# Design review: an antibody Fv against a Psychroserpens thioredoxin family protein

Target, a thioredoxin family protein from Psychroserpens: MKKLAILILLIVSVNLSAQTTSQKWLTDYKEAMKVSERLNNPILVFVTNNISGEGNDLLQNQFFNSEEFAKYRSSFVLLKLDTTANPYHNRLAAHYTNSNIIPALVLIDKNGNPIDKALTEINSKNISEFLSFLKTKTKY

Starting Fv: VH: EVQLVQSGAEVKKPGSSVKVSCKASGYRDTNPILHWVRQAPGQGLEWIGEIKPSSPTTKYNQKFKDRATLTVDKSTSTAYMELSSLRSEDTAVYYCAREVLRGFQFTYDVWGQGTLVTVSS VL: DIQMTQSPSSVSASVGDRVTITCKASQSIDGFYAWYQQKPGKSPKLLIYKFPSLKSGVPSRFSDSGSGTDFTLTISSLQPEDFATYFCQQYFDDDETFGGGTKVEIK

Structure prediction before any mutation:
């Protein structure tokens, strides 16, 4: 009984650690690069200034909370690029979004280059199209 | 490819102003993020400021903040650097340069040919 | 501000010599630097950046190395067209800074 309970706790601890590491939103682009190279996954960049607004609400409700994103997210390294965190994040955001359009979503490769389409005009149609684009970069 | 073509050399008197132009051409990027850098004779490079054309927004080296003005005319793909209250130590070659992000690295990959501004009595 | 101290300020060398130019940052810049070549009367030309490694068309005799605060540009066998002034630049923080330059002169 006690030996089985200890084994179960160890197995659960390992699984939680693995899931947390692979699905966590990173805040450091250098760490995102390392994880992206190790996993051979592209980086999904969320560009934000952490200010509430219609764009953020739509992304929350129709993108981050969507069943599609829940299915797709394990195919990507997740990077939160907070433009208020440091000047370097702001400078990166200017290039990814063509002059700091916020909020935005950008898919980039493990070398930091945009793969194609960025989501900068936040509406239901464009969110749906971006989810379809992400699907093409998954195993689904 | 992108080219940056600057206006010609100028001779100015102390106390006057100069306005240097930088025209971007190329089929892909006609309104780039631009930096202005100067080089006094026999000296190193000195950053003046940047302009992002989309808003536009500017940032200046504190040394030049009160005398330099960066502007852009998006319709002609031409940026301008104006420096006022000129002094003899402002004699330099003035460059515009395009900022690019390659991977995670910002560089100036295209430079204008330079504009010599001579300030003398 | 991050200061870039470049050395030497000049070097006299002959064709075929190995030339080493050093740039030192006042704090770690995590590889966020570039090297520029400038010939007399010409604008600076981007020579080396870390990602991607070398700019297309740069001769293989140019290489760089370094980490943290210390960076070195090496010309393994100097050619006549390599006599120029070389500048390092950091872009790690929001303010642009350049090294003072190294003039490579013919001996």
């Amino acid at each position: 009984m006690k030996k089985l309970a200890i084994l179960i706790l160890l197995i659960v601890s390992v699984n939680l650690s693995a899931q947390t590491t692979s699905q966590k939103w990173l805040t450091d682009y250098k760490e995102a690069m390392k994880v992206s190279e190790r996993l051979n996954n592209p980086i999904l960049v969320f560009v934000t200034n952490n200010i509430s607004g219609e764009g953020n609400d739509l992304l929350q409700n129709q993108f981050f909370n969507s069943e599609e994103f829940a299915k797709y997210r394990s195919s990507f390294v997740l990077l939160k690029l907070d433009t208020t965190a440091n000047p370097y994040h702001n400078r990166l955001a200017a290039h990814y979004t063509n002059s700091n359009i916020i909020p935005a979503l950008v898919l980039i490769d493990k070398n930091g280059n945009p793969i194609d389409k960025a989501l900068t005009e936040i509406n239901s149609k464009n969110i749906s199209e971006f989810l379809s684009f992400l699907k093409t970069k998954t195993k689904y | 490819e992108v080219q940056l073509v600057q206006s010609g050399a100028e001779v100015k008197k102390p106390g006057s102003s100069v306005k240097v132009s930088c025209k971007a051409s190329g089929y892909r990027d006609t309104n780039p993020i631009l930096h202005w850098v100067r080089q006094a004779p026999g000296q190193g490079l000195e950053w003046i400021g940047e302009i992002k054309p989309s808003s536009p927004t500017t940032k200046y080296n504190q040394k030049f903040k009160d005398r330099a003005t960066l502007t852009v005319d998006k319709s002609t793909s031409t940026a301008y650097m104006e420096l006022s209250s000129l002094r003899s130590e402002d004699t330099a070659v003035y460059y515009c340069a395009r900022e690019v992000l390659r991977g995670f690295q910002f560089t100036y990959d295209v430079w204008g040919q330079g504009t010599l501004v001579t300030v003398s009595s | 501000d991050i200061q870039m101290t470049q050395s030497p300020s000049s070097v006299s060398a002959s064709v075929g010599d190995r030339v080493t130019i050093t740039c030192k940052a006042s704090q770690s810049i995590d590889g966020f630097y570039a090297w520029y070549q400038q010939k007399p009367g010409k604008s600076p030309k981007l020579l080396i950046y870390k990602f991607p490694s070398l700019k297309s068309g740069v001769p293989s005799r140019f290489s760089d190395s370094g980490s943290g605060t210390d960076f070195t540009l090496t010309i393994s066998s100097l050619q006549p067209e390599d006599f120029a002034t070389y500048f390092c630049q950091q872009y790690f923080d929001d303010d642009e800074t350049f090294g003072g330059g190294t003039k490579v002169e013919i001996k």

Binder residues are marked HC (heavy chain) or LC (light chain), and unmarked residues belong to the target. Numbering is sequential along each chain and follows no antibody scheme. All structures were modeled and all outcomes predicted, with nothing measured.

The site was largely helical, with Tyr29, Lys30 and Met33 lying beside Tyr88, Arg91, Leu92, His95 and Tyr96, near the loop around Asn111. In the starting design, CDR-H3 covered much of this surface, while HC Glu99 and LC Glu96 formed salt bridges with Arg91. Each variant was compared with its parent, the best design so far.

## HC Lys52His, Ser54His, Phe104Ile and Gln105Leu

HC Phe104 lay against Tyr29, Met33, Ile108, Asn111 and Gly112, while the other three residues only grazed the target. For these edits, the model expected binding to fall, and the parent stayed.

HC His52 reached Arg91, but HC Ile104 kept only Tyr29 and Met33, losing a backbone hydrogen bond to Tyr88 as well. That shrunken footprint may have mattered, though no edit was isolated.

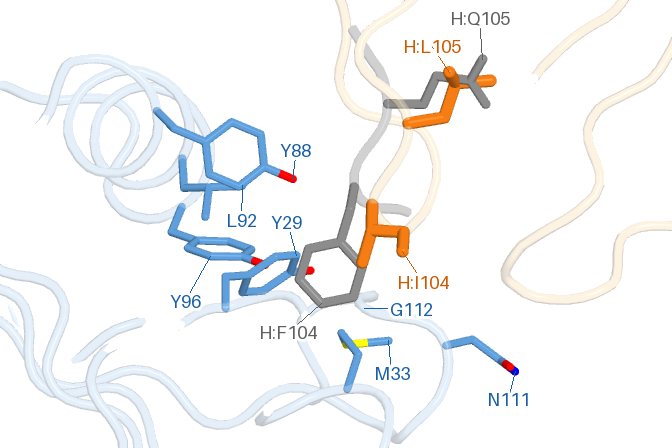
HC Phe104Ile and Gln105Leu near Tyr29, Met33 and Tyr88, with old side chains gray, new ones orange and target residues blue. These views use one predicted model apiece and draw its polar contacts as dashes; the text counts only contacts that most of the models share.

## HC Phe106Asn with LC Tyr91Gln, Asp94Trp and Glu96Asp

HC Phe106 contacted Tyr88, Arg91, Leu92 and His95. In CDR-L3, LC Tyr91 brushed Tyr88 and Arg91, LC Asp94 met Pro87, and LC Glu96 paired with Arg91. As far as predicted binding went, the combination was highly detrimental and was dropped.

The variant could not be placed reliably on the target. Removing two aromatic rings and shortening an acid plausibly undermined the interface around Tyr88 and Arg91.

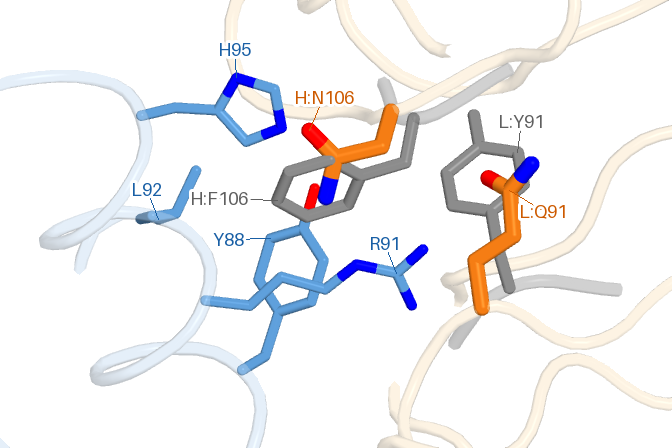
HC Phe106Asn and LC Tyr91Gln with Tyr88, Arg91, Leu92 and His95.

## HC Leu101Ser

HC Leu101, in CDR-H3, rested on Leu92, His95 and Tyr96. Carrying serine, the variant was predicted to bind much like the parent, which was retained.

The pose shifted, leaving HC Ser101 skimming Asn113. HC Glu99 lost its bonds to Arg91 and His95, but new contacts, including HC Phe104 with His95 and Pro114, may have compensated.

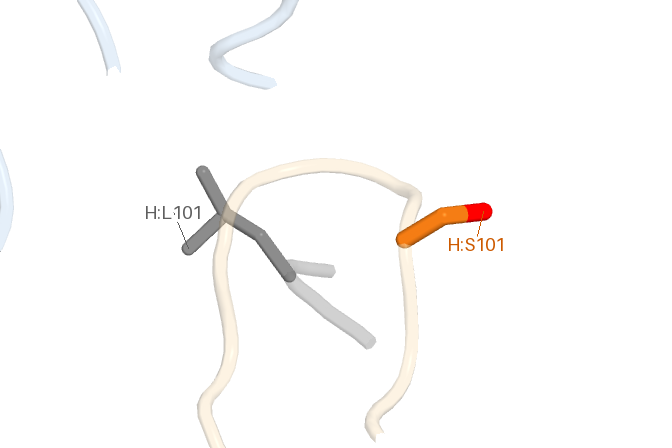
HC Leu101Ser, with the old binder superimposed on the new pose.

## HC Gln105Asp

HC Gln105, in CDR-H3, made only glancing contact with Tyr88. The edit was expected to weaken the complex and was set aside.

HC Asp105 remained just as peripheral. HC Glu99 lost its hydrogen bond to His95, but the previous variant had tolerated that loss, so the contacts offered no clear explanation.

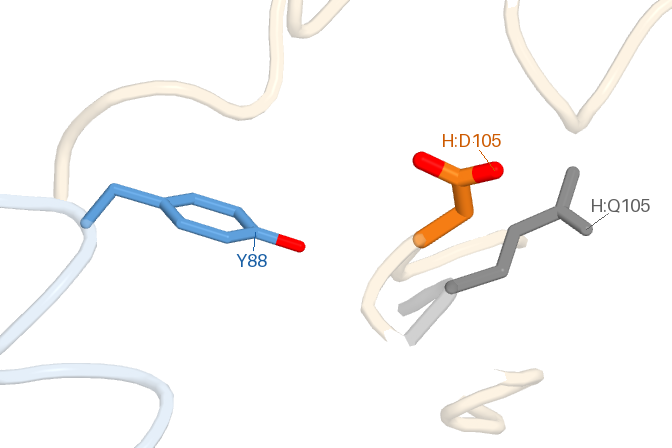
HC Gln105Asp beside Tyr88.

## HC Ile33Trp, Thr57Tyr, Gly103Lys and Phe106Leu

HC Ile33 in CDR-H1 touched His95, and HC Thr57 in CDR-H2 had no stable contact. The HC Gly103 backbone hydrogen-bonded to Asn113, and HC Phe106 sat on Tyr88, Arg91, Leu92 and His95. These edits left the predicted hold on the target tighter, and the variant became the parent.

HC Trp33 covered Ala94 and His95, while HC Tyr57 grazed Asn100. HC Lys103 leaned on Asn111, bonding backbone to backbone. HC Leu106 gave up Leu92 but added a backbone hydrogen bond to Tyr88. LC Tyr91 also settled against Tyr88, although LC Asp30 lost its salt bridge with Lys30. Broader packing and new backbone bonds probably helped, but no single edit could be credited.

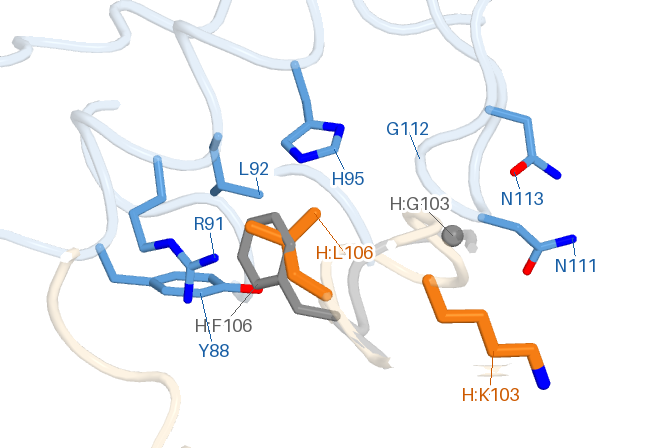
HC Phe106Leu and Gly103Lys with Tyr88, Arg91, His95, Asn111 and Asn113.

## LC Phe92Tyr

LC Phe92, in CDR-L3, lay along Asn86, Pro87 and Tyr88, sharing a main-chain hydrogen bond with Tyr88. For this edit, the model expected binding to hold, and the parent stayed.

Tyrosine reproduced every contact, suggesting that its hydroxyl added little.

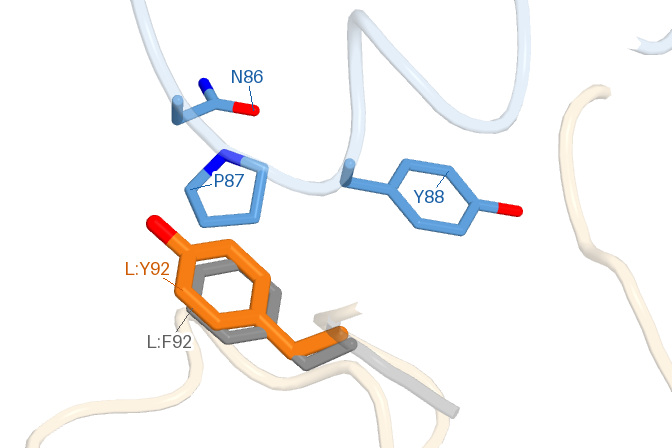
LC Phe92Tyr with Asn86, Pro87 and Tyr88.

## LC Tyr91Asp

LC Tyr91 pressed against Tyr88, and its backbone hydrogen-bonded to Arg91. For predicted binding, the edit was severely detrimental and was rejected.

LC Asp91 kept the backbone bond and gained a salt bridge with Arg91, but the Tyr88 packing vanished and LC Asp94 lost its own bridge to Arg91. Another acid near an already well-paired arginine was probably a poor trade for a ring.

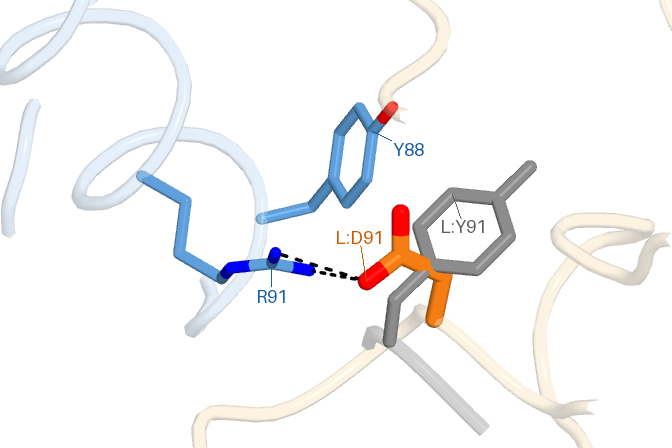
LC Tyr91Asp with the target's Tyr88 and Arg91.

## LC Phe32Ile

LC Phe32, in CDR-L1, touched Tyr29 and Tyr88. Carrying isoleucine, the variant was predicted to be a stronger binder, and it became the parent.

LC Ile32 kept only Tyr88, but HC Phe104 now reached the strand residues Ile43 and Leu79, and HC Lys103 met Met33. The smaller side chain may have given CDR-H3 room to seat more deeply.

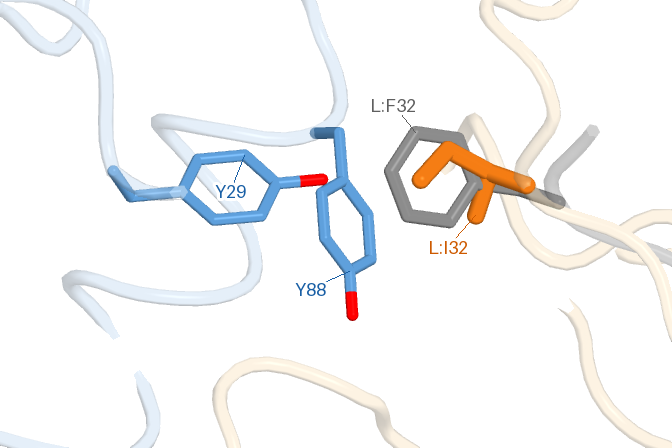
LC Phe32Ile with Tyr29 and Tyr88.

## HC Phe104Leu

HC Phe104 occupied a hydrophobic pocket formed by Tyr29, Met33, Ile43, Leu79, Leu92, Tyr96 and Ile108. Leucine was expected to weaken the complex and was not kept.

HC Leu104 retained the helical residues but lost Ile43, Leu79 and Ile108. Its shorter, branched side chain likely filled the pocket less well.

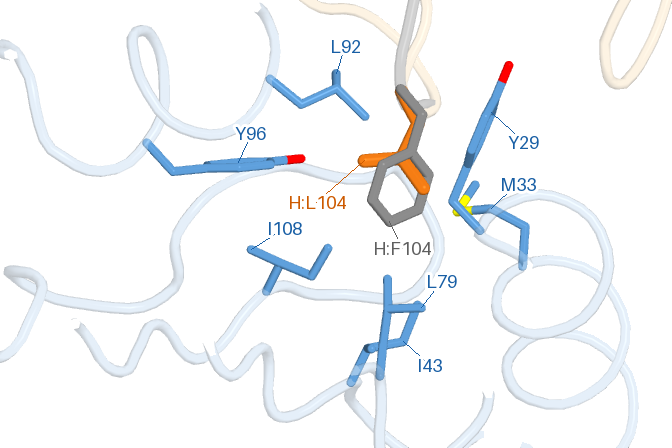
HC Phe104Leu among Tyr29, Met33, Ile43, Leu79 and Ile108.

## HC Phe104Met

This edit replaced the same pocket-filling ring with a flexible, unbranched side chain. It left the predicted hold about as it was, and the parent stayed.

HC Met104 made leucine's contacts and also reached Ile108, while HC Gln105 gained a hydrogen bond to Tyr29. Together these may have offset the missing ring.

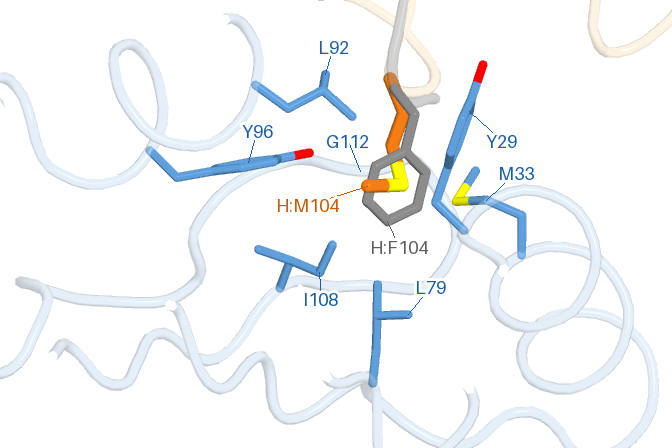
HC Phe104Met among Tyr29, Met33, Leu92, Tyr96 and Ile108.

## HC Glu99Met and Lys103Glu with LC Phe92Tyr and Asp93Ser

HC Glu99 bonded to Arg91 and His95, and HC Lys103 contacted Met33 and Asn111. LC Phe92 spanned Asn86 to Tyr88, and LC Asp93 touched Pro87. For this set, the model expected binding to hold steady, and it was not adopted.

HC Met99 traded its polar bonds for packing against His95, and LC Ser93 made a backbone hydrogen bond to Arg91. The other two positions kept their contacts. The charge reversal at HC 103 was perhaps tolerated because its bond to Asn111 used the backbone.

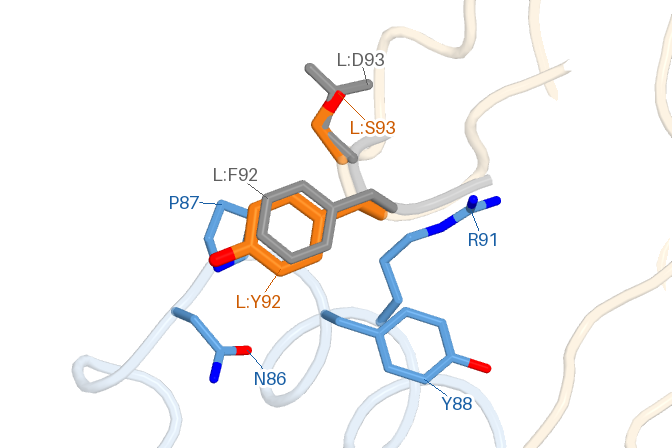
LC Phe92Tyr and Asp93Ser with Asn86, Pro87, Tyr88 and Arg91.

## HC Lys52His and Phe104Tyr with LC Phe92Met and Asp93Tyr

HC Lys52 brushed Asn98, HC Phe104 filled the pocket, and both LC residues lay against the Pro87 region. In terms of predicted binding, the edits were neutral, and the parent remained.

HC Tyr104 touched Tyr29, Lys30, Met33 and Leu92 but missed the strands, and LC Met92 made only faint contact. LC Tyr93 stayed on Pro87. Gains such as a hydrogen bond from HC His52 to Asn98 may have balanced the losses.

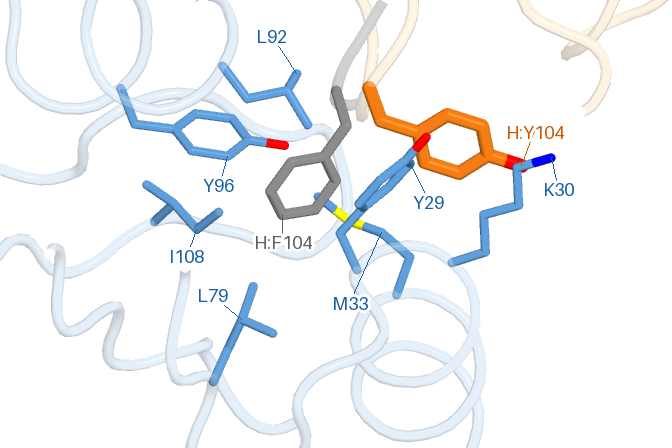
HC Phe104Tyr with Tyr29, Lys30, Met33 and Leu92.

## LC Phe92Tyr

In the current parent, LC Phe92 still lay along Asn86, Pro87 and Tyr88. Carrying tyrosine, the variant was predicted to bind no differently, so phenylalanine stayed.

The contacts were again preserved, and the hydroxyl apparently found no useful partner.

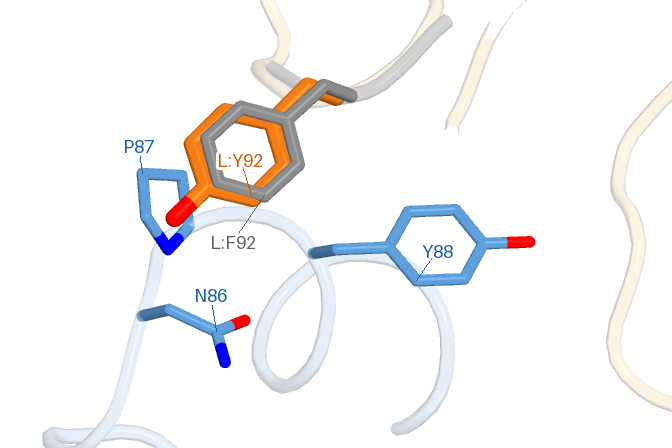
LC Phe92Tyr beside Asn86, Pro87 and Tyr88.

## HC Leu101Ser

HC Leu101 now rested only on Tyr96. Serine was expected to leave the strength of the complex essentially unchanged and was not carried forward.

HC Ser101 touched His95 and Tyr96 and hydrogen-bonded to the latter, which plausibly made up for the lost hydrophobic bulk.

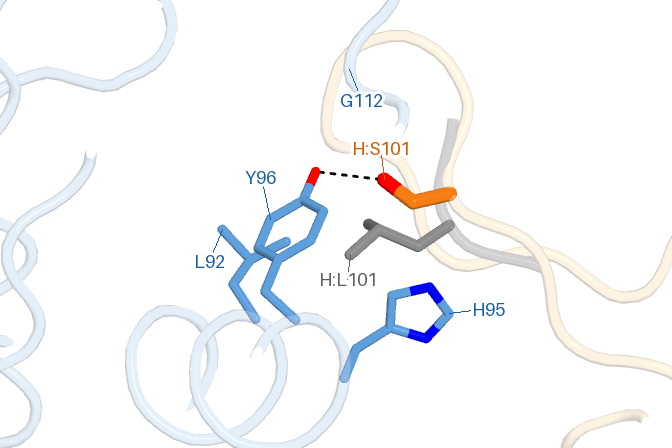
HC Leu101Ser with Leu92, His95 and Tyr96.

## HC Ser55Asn and Leu106Asn with LC Asp30His and Glu96Tyr

HC Ser55 grazed Asn98, and HC Leu106 sat on Tyr88, Arg91 and His95. LC Asp30 was again paired with Lys30, and LC Glu96 with Arg91. The edits left the predicted hold far looser and were discarded.

The Fv adopted a different pose, with LC His30 against Met33, Asn111 and Gly112, and HC Asn106 scarcely reaching Arg91. LC Tyr96 hydrogen-bonded to Arg91 but offered no charge. Lost packing and salt bridges probably contributed, though their effects could not be separated.

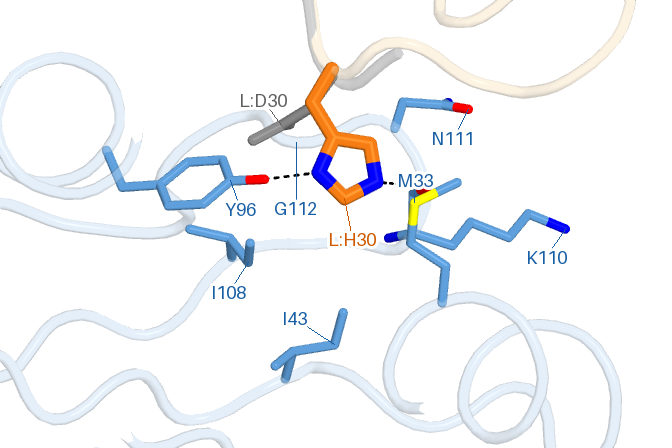
LC Asp30His near Met33, Tyr96, Asn111 and Gly112, with the old binder superimposed on the new pose.

## The final design and what the target favored

The best design carried HC Ile33Trp, Thr57Tyr, Gly103Lys and Phe106Leu with LC Phe32Ile. It had a confidently modeled interface and was predicted to bind far better than the start.

Final Fv: VH: EVQLVQSGAEVKKPGSSVKVSCKASGYRDTNPWLHWVRQAPGQGLEWIGEIKPSSPYTKYNQKFKDRATLTVDKSTSTAYMELSSLRSEDTAVYYCAREVLRKFQLTYDVWGQGTLVTVSS VL: DIQMTQSPSSVSASVGDRVTITCKASQSIDGIYAWYQQKPGKSPKLLIYKFPSLKSGVPSRFSDSGSGTDFTLTISSLQPEDFATYFCQQYFDDDETFGGGTKVEIK

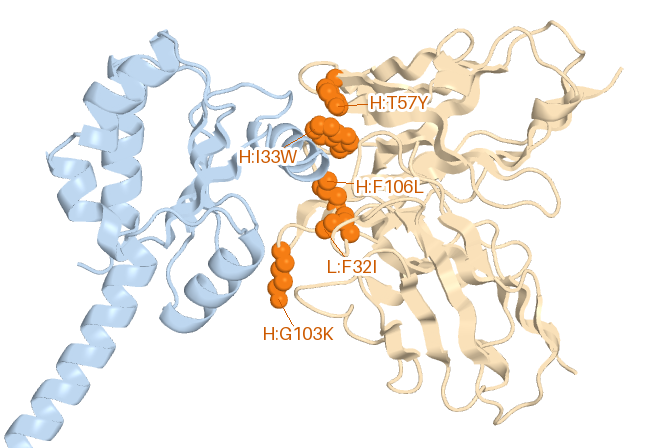
The final complex, with the target pale blue, the binder pale orange and side chains that differ from the start as orange spheres.

The predictions favored an interface carried by CDR-H3 and CDR-L3. They preferred phenylalanine or methionine at HC 104 for the hydrophobic pocket, and isoleucine over phenylalanine at LC 32. Around Tyr88, they favored a hydrophobic HC 106 and tyrosine at LC 91, with either phenylalanine or tyrosine at LC 92. The best design also paired Arg91 with acids at HC 99, LC 94 and LC 96 and covered His95 with HC Trp33, although these positions were never tested alone. HC 101 tolerated serine.

The predictions argued against leucine at HC 104 and aspartate at LC 91 or HC 105. Asparagine at HC 106 was also suspect, though it appeared only alongside other edits.